# Nanobody edits at a helix and strand of a DUF952 protein

The nanobody covered a surface of the DUF952 domain-containing protein from Kordiimonas sp. formed by an N-terminal helix, a β-strand and a short helix near the C-terminus. All structures and binding effects described here came from computation rather than experiment.

Target sequence: MTEQPIFKLMRQEEWQQTAACTHFSGSADDKRDGFIHFSAGDQVVATAEKYFGDCETLHVLTIDTGKLPADALKWEASRGGALFPHLYAPMPLSAVARHDIVKRKDGGWRQLYEIEGIV

Starting nanobody: QVQLQESGGGLVQAGDSLRLSCAASGRTFNIYSMGWFRQAPGKEREFVAASDEYTSIADSVKGRFTISRNNAKNTVYLQMNSLKPEDTAVYYCVALVLLSNDDSSVVRVYTYWGQGTQVTVSS

Structure prediction before any mutation:
Amino acid sequence: MTEQPIFKLMRQEEWQQTAACTHFSGSADDKRDGFIHFSAGDQVVATAEKYFGDCETLHVLTIDTGKLPADALKWEASRGGALFPHLYAPMPLSAVARHDIVKRKDGGWRQLYEIEGIV
Amino acid sequence: QVQLQESGGGLVQAGDSLRLSCAASGRTFNIYSMGWFRQAPGKEREFVAASDEYTSIADSVKGRFTISRNNAKNTVYLQMNSLKPEDTAVYYCVALVLLSNDDSSVVRVYTYWGQGTQVTVSS
Repeated sequence: MTEQPIFKLMRQEEWQQTAACTHFSGSADDKRDGFIHFSAGDQVVATAEKYFGDCETLHVLTIDTGKLPADALKWEASRGGALFPHLYAPMPLSAVARHDIVKRKDGGWRQLYEIEGIV
Repeated sequence: QVQLQESGGGLVQAGDSLRLSCAASGRTFNIYSMGWFRQAPGKEREFVAASDEYTSIADSVKGRFTISRNNAKNTVYLQMNSLKPEDTAVYYCVALVLLSNDDSSVVRVYTYWGQGTQVTVSS
């Protein structure tokens, strides 16, 4: 990867449905919103703590942005004003550079910092 | 690398049973999870069953299919009972393999797929 990677967080069930596919079409929230939500490296832990406090296992996909469909990845403001990476196309699973399984520890997701590129 | 070899597919009649096997070979010392997916003609590949810390079975086959695993042989089995024409598909074995034997709360994995075995259920 020659650029900073982006990350997708998935629940166990979402990964099971995704593992079979050549392309990921999005979580339920992604499909409702019309694009796939990703996190930059400095957004992953906050996202996990805010939205994934109800699960004990996360699948974390490190994405090589160079393998995403040209011009489909956009950095857009969300609530709060920060820019987040949004993909307006199915994500090819060939874009996954690294796949980690992370177990919740001490009531949180601070162990995510062990993954390269998460700060 | 890990190679996955499925076997046990074939042509059967509705109501019959089949048992699929998938043996892993190569660099197999740390398989985290093994499982089965299927793809019917003209449809997307769908989850069937997985064996990791827990057993997971898709709702569409719950009560008819069971998954079991022999870790010493790096082999997963799918027992398919009360087969229906709707079960006709190519069945793919899948494995999640750990890079290391760490007891870390963060473990990197690789996904490997078999070539698939055809199951055809005639009415």

Residues were numbered sequentially along each chain, not by an antibody scheme. At the start, the binder's framework and CDR2 faced the target helix and loop spanning Gln12 to Ala20. CDR3 ran along the target strand, forming backbone hydrogen bonds with His99, Ile101 and Lys103. Each variant was made from the best design so far, the baseline, and compared with it.

## Y32I

Binder Tyr32, in CDR1, rested against target Ile101. With isoleucine there, predicted affinity fell. The shorter side chain only grazed Ile101, suggesting that it lacked the necessary reach, and the salt bridge from binder Glu53 to target Lys103 disappeared.

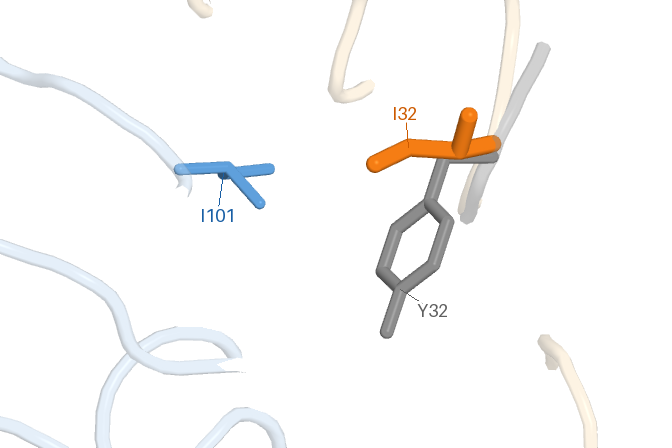
Y32I beside target Ile101, with the old binder laid onto the new pose, the old side chain gray, the new one orange and target residues blue. Here and below, any dashes link polar atoms that lie close in one sampled model; some don't hold up in repeat predictions, and the text doesn't count them.

## L96Y+S104D+S105G+T111V

In CDR3, Ser105 shared a backbone hydrogen bond with target Lys103. Leu96 and Thr111 lay loosely against target Trp15 and His99, and Ser104 brushed target Glu114. The combination was computed to be highly unfavorable. No reliable binding mode emerged, leaving the responsible edit unknown.

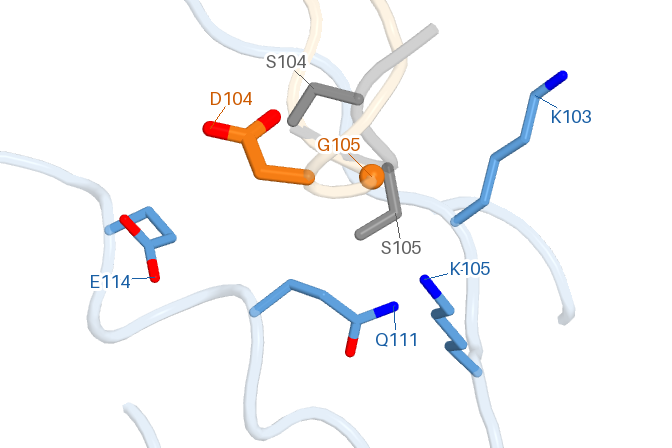
S105G and S104D with target Lys103, Lys105, Gln111 and Glu114.

## Y32M+S56F+L96F+T111S

Binder Tyr32 contacted target Ile101, and Ser56 in CDR2 hydrogen-bonded to target Gln16. Binder Leu96 and Thr111 both skimmed target Trp15. Predicted affinity was essentially unchanged, and the baseline stood. In a shifted pose, Met32 kept the Ile101 contact, Phe56 leaned on Gln16 and Phe96 on Trp15, while Ser111 made no lasting contact. The new packing may have offset the loss of the hydrogen bond and some framework contacts.

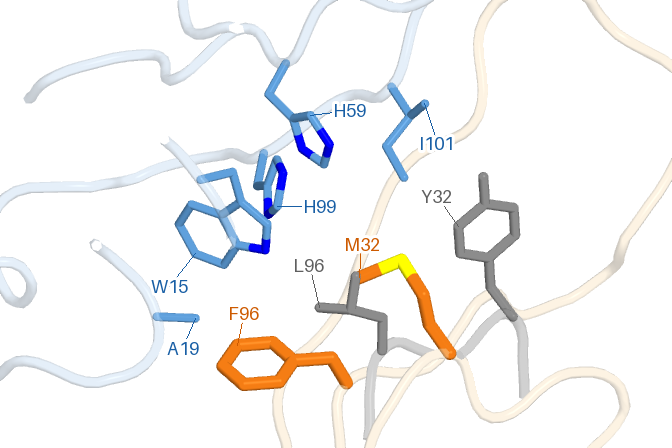
L96F and Y32M with target Trp15, Ala19, His59, His99 and Ile101.

## D52S+S105N+R108I+V109M

Binder Asp52 hydrogen-bonded to target Gln12, while binder Ser105, Arg108 and Val109 lined the target strand at Lys103, Arg98 and His99, respectively. Predicted affinity dropped sharply. Without a dependable pose, the loss could not be traced to any one edit.

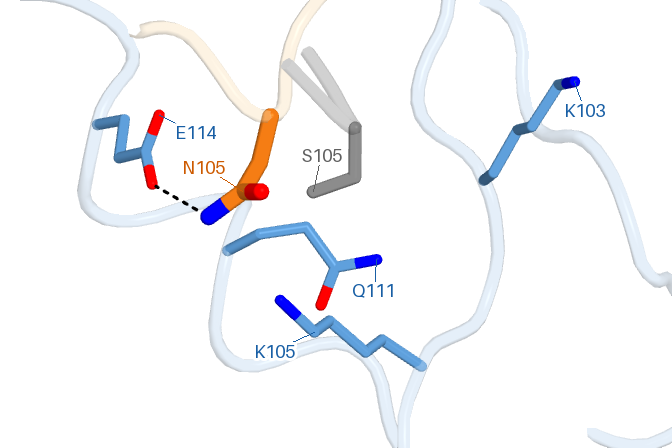
S105N with target Lys103, Lys105, Gln111 and Glu114.

## S56W+S104G+V106I+R108K

Binder Val106 nestled among target Asp100, Val102, Gln111, Glu114 and Ile115. Binder Ser56, Ser104 and Arg108 met target Gln16, Glu114 and Arg98, respectively. Predicted affinity was far lower, and the binder's placement became uncertain. Isoleucine may have crowded the Val106 site, although the other edits could equally have been responsible.

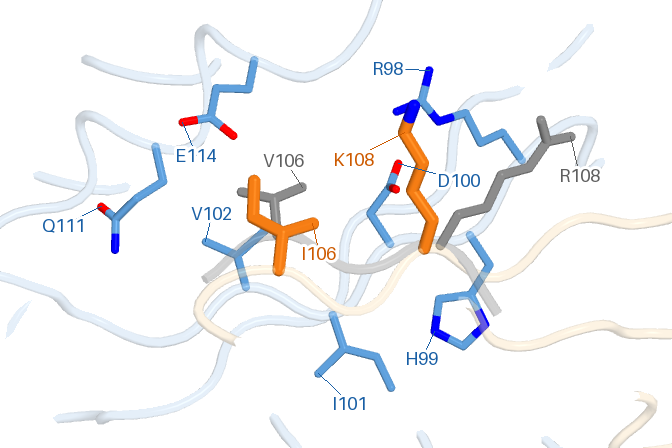
V106I and R108K with the target strand from Arg98 to Val102, Gln111 and Glu114.

## S104L

Ser104 of CDR3 made only glancing contact with target Glu114. Leucine raised predicted affinity, and this variant became the baseline. Leu104 itself had no persistent target contact, but framework Phe37 gained target Gln17 and Thr18, and framework Phe47 gained Gln17. The benefit was probably indirect, perhaps through loop shape.

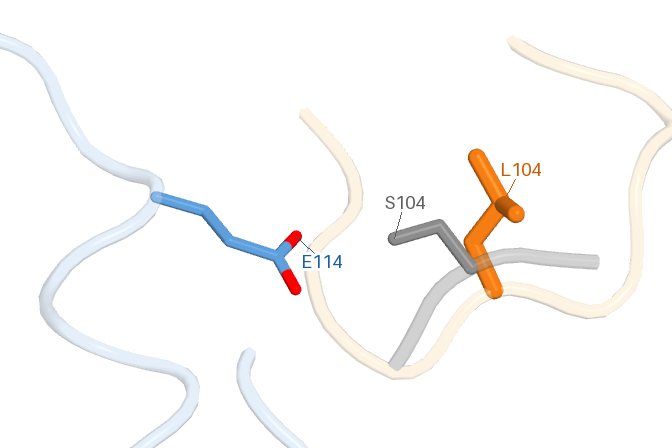
S104L with target Glu114.

## V107P

The backbone of binder Val107 hydrogen-bonded to that of target Ile101. Proline was computed to be strongly unfavorable. No credible pose remained, plausibly because proline lacks an amide hydrogen and restricts the backbone, both obstacles to strand pairing.

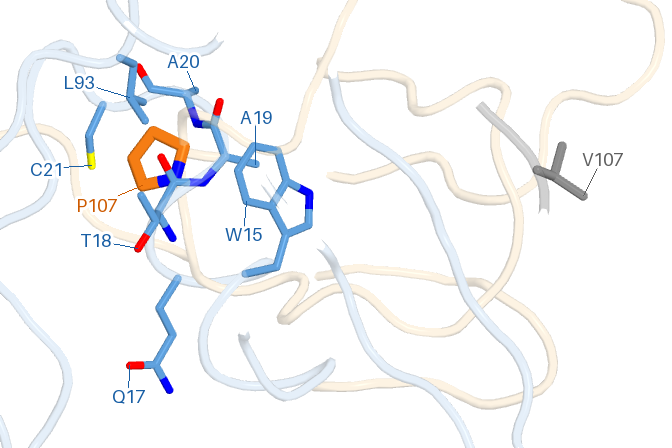
V107P laid onto the earlier design's pose, with target Trp15, Gln17 to Cys21 and Leu93.

## S105P+V109I

Binder Ser105 and Val109 paired through their backbones with target Lys103 and His99, and Val109 also touched target Ile101. Predicted affinity fell. Both hydrogen bonds survived and Pro105 reached target Gln111, but binder Glu53 lost its salt bridge, which may have contributed.

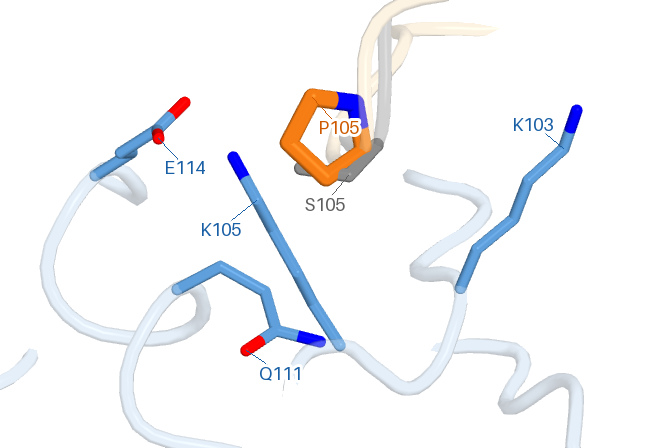
S105P with target Lys103, Lys105, Gln111 and Glu114.

## S105A

This edit removed only the hydroxyl of binder Ser105, the backbone partner of target Lys103. Predicted affinity was lower. Ala105 kept the hydrogen bond and touched target Gln111, while the framework withdrew from target Gln17 and Thr18. A polar side chain may suit this position better, though the contacts did not establish why.

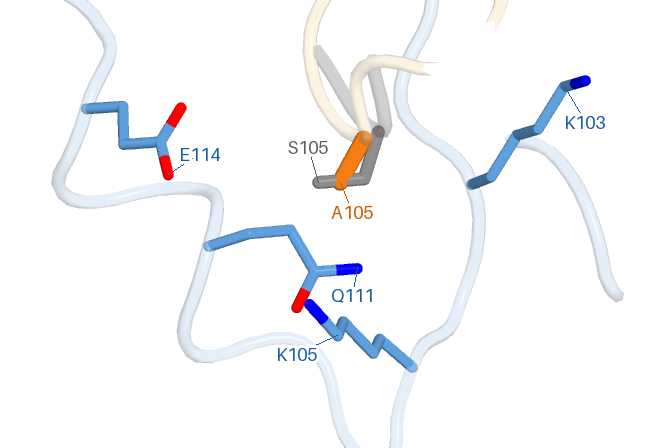
S105A with target Lys103, Lys105, Gln111 and Glu114.

## T111F

Binder Thr111, late in CDR3, lightly touched target Trp15, Ala19 and His99. Phenylalanine was computed to be unfavorable. The ring found no stable partner and the framework lost contacts with the target helix, despite a new salt bridge from binder Arg108 to target Asp100. The added bulk may have altered how the binder sat.

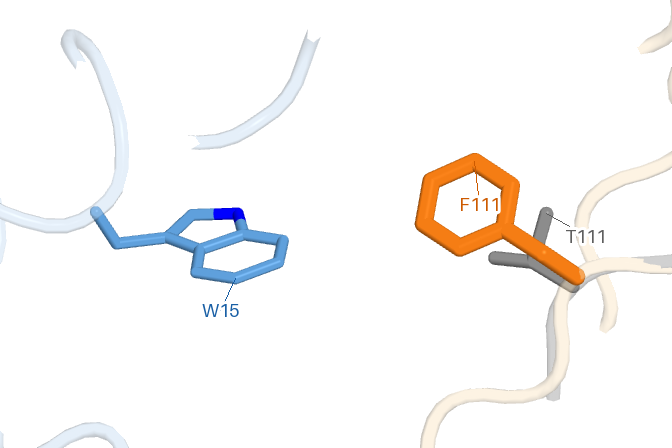
T111F with target Trp15, the old binder laid onto the new pose.

## Y32L+V107N

Binder Tyr32 lay against target Ile101, whose backbone paired with binder Val107. Predicted affinity declined. Asn107 preserved the pairing, but Leu32, like isoleucine earlier, scarcely reached Ile101, making it the likelier cause. Binder Asp103 also replaced Glu53 as the salt-bridge partner of target Lys103.

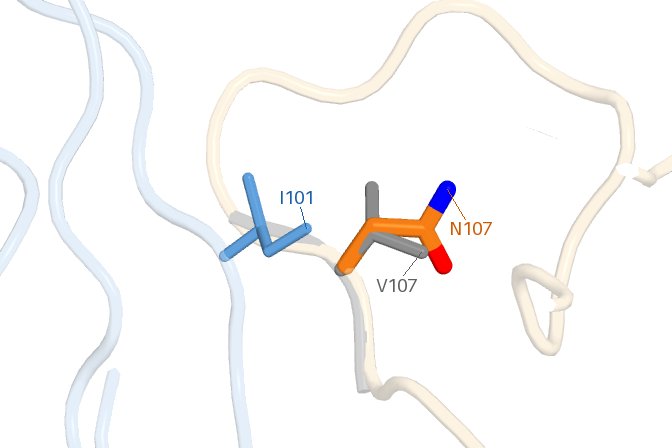
V107N with target Ile101.

## D52S+L96V+R108G+V109P

Binder Asp52 hydrogen-bonded to target Gln12 and Gln16, and binder Leu96 grazed target Trp15. Binder Arg108 and Val109 formed backbone hydrogen bonds with target Asp100 and His99. Predicted affinity was much lower, with no trustworthy pose. Adjacent glycine and proline, both poor strand formers, probably disrupted the pairing, though neither was tested alone.

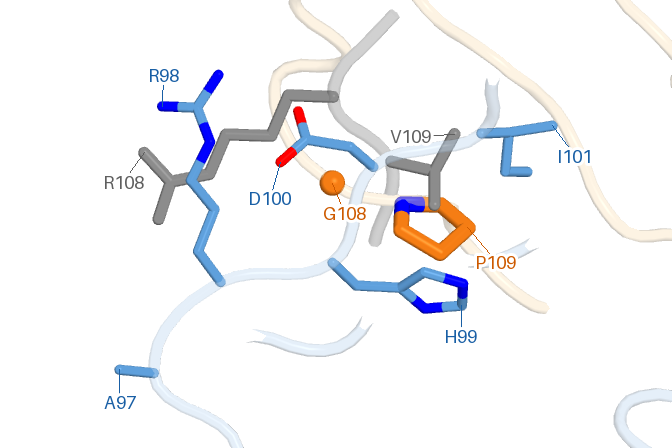
V109P and R108G with the target strand from Ala97 to Ile101.

## V106R+V109T

Binder Val106 sat beside target Val102 and Ile115, and binder Val109 against target His99 and Ile101. Predicted affinity fell steeply, and the complex had no well-defined arrangement. Both edits put polar groups where valine had packed, so either could have been costly.

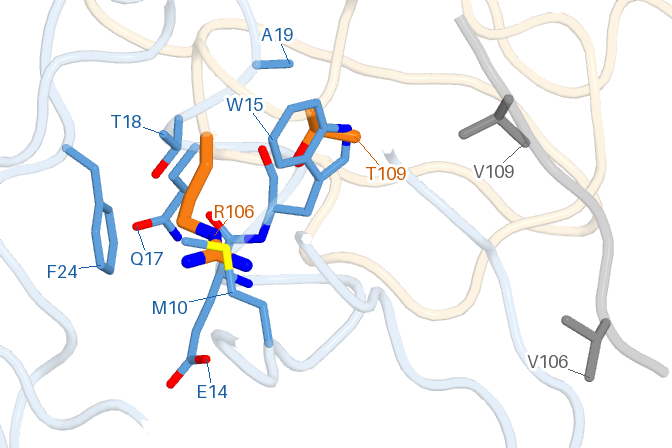
V106R and V109T laid onto the earlier design's pose, with target Met10, Glu14, Trp15, Gln17 to Ala19 and Phe24.

## T111I

Isoleucine replaced binder Thr111 at its loose contact with target Trp15, Ala19 and His99. The edit was computed to be very unfavorable. Ile111 held no consistent contact, and the binder's Glu53 salt bridge was lost. As with phenylalanine, a larger nonpolar side chain brought no packing on its own, though the contacts did not explain the size of the penalty.

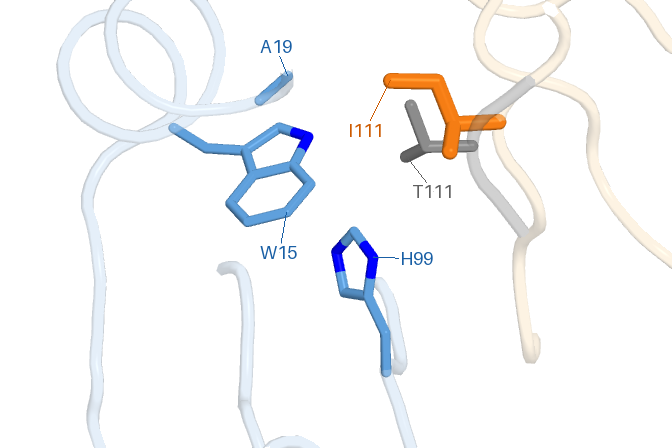
T111I with target Trp15, Ala19 and His99.

## A50T+D52T+R108L+T111F

In CDR2, Ala50 skimmed target Gln16 and Asp52 hydrogen-bonded to target Gln12 and Gln16. Binder Arg108 lay against the like-charged target Arg98, and binder Thr111 near target Trp15. Predicted affinity was far lower. Thr50 packed against Gln16, Leu108 against Arg98, and Phe111 against Trp15 and Ala19, but Thr52 formed neither hydrogen bond. Extra packing and removal of the like charge apparently failed to compensate.

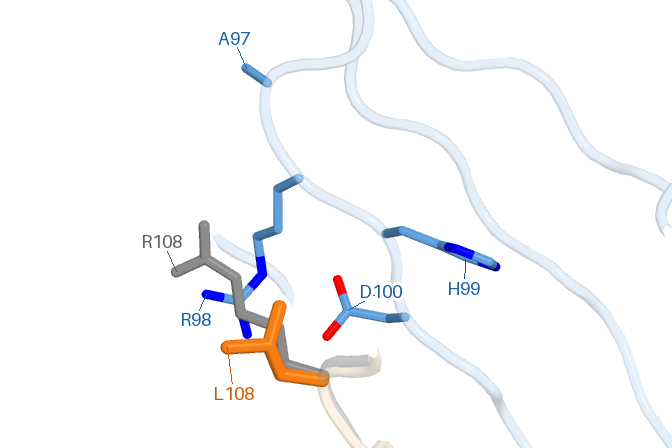
R108L with the target strand from Ala97 to Asp100.

## D102P+V107N

Binder Asp102 in CDR3 had no regular target partner, while Val107 paired with target Ile101. Predicted affinity rose, and both edits entered the baseline. Asn107 retained the backbone bond, Pro102 brushed target Lys103, and binder Ser105 reached target Lys105. Proline may have stiffened the loop usefully, but the two edits were not separated. Framework contacts with target Gln17 and Thr18 disappeared, suggesting that they were dispensable.

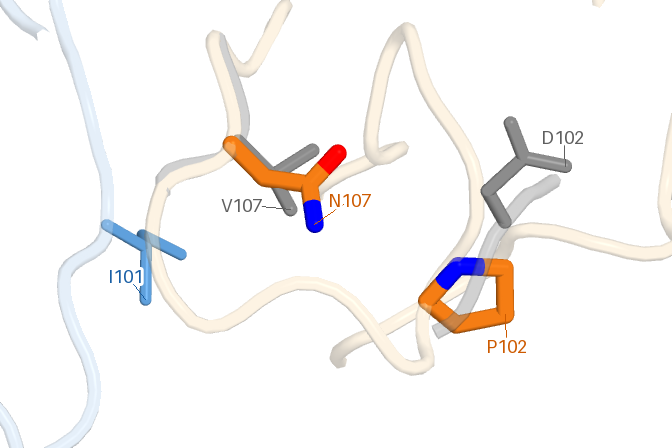
V107N and D102P with target Ile101.

## D52S+T55E+I57Y+S105E

Binder Asp52 hydrogen-bonded to target Gln12 and Gln16, whereas its CDR2 neighbors Thr55 and Ile57 had no sustained contacts. Binder Ser105 adjoined target Lys103 and Lys105. Predicted affinity was higher, and the variant was kept. Ser52 retained the bond to Gln12, while Glu55 and Tyr57 still found no steady partner. Glu105 kept the backbone bond and packed against both lysines. Its negative charge plausibly suited them, although it formed no salt bridge and was not tested alone.

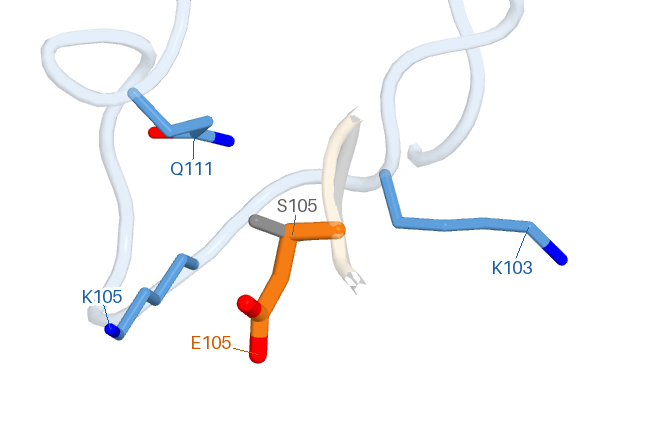
S105E with target Lys103, Lys105 and Gln111.

## The resulting design

The best design carried D52S+T55E+I57Y+D102P+S104L+S105E+V107N. Its predicted affinity was far higher than that of the starting nanobody, and its interface was modelled with confidence.

Final nanobody: QVQLQESGGGLVQAGDSLRLSCAASGRTFNIYSMGWFRQAPGKEREFVAASSEYESYADSVKGRFTISRNNAKNTVYLQMNSLKPEDTAVYYCVALVLLSNPDLEVNRVYTYWGQGTQVTVSS

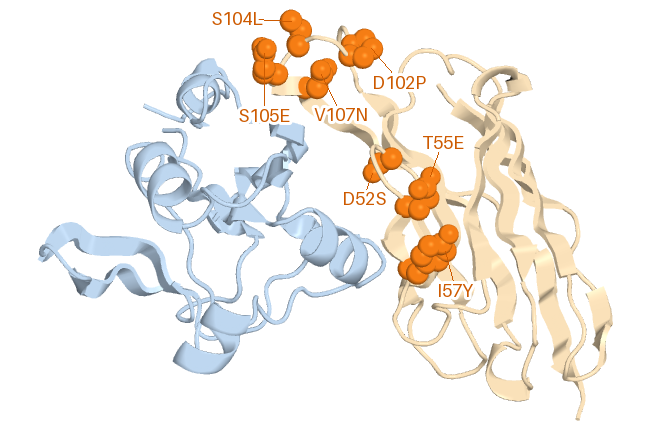
The final complex, with the target pale blue, the binder pale orange and side chains that differ from the start as orange spheres.

## What the target wants from a binder

The predictions favored a CDR3 whose backbone at positions 105 and 107 to 109 paired with the target strand from His99 to Lys103. Binder position 107 accepted valine or asparagine, and position 105 suited serine or, in combination, glutamate beside the target's lysines. Valines at binder positions 106 and 109 supplied compact nonpolar packing, and every variant replacing either had lower predicted affinity. The same held for binder Arg108, despite its like-charged neighbor, although none of these residues was edited alone.

Outside CDR3, the predictions favored a side chain at binder position 32 long enough to reach target Ile101, such as tyrosine. They also favored hydrogen-bonding groups at binder positions 52 and 56, facing target Gln12 and Gln16, and an intact salt bridge from binder Glu53 to target Lys103. Framework Phe37, Arg45, Phe47 and Trp113 covered target Gln16 and Ala20. Leucine at binder position 104, and possibly proline at 102, appeared to help with little direct contact.

The binder edits to avoid, on these predictions, were proline at 107 and probably 109, alanine at 105, isoleucine or leucine at 32, and larger nonpolar residues at 111.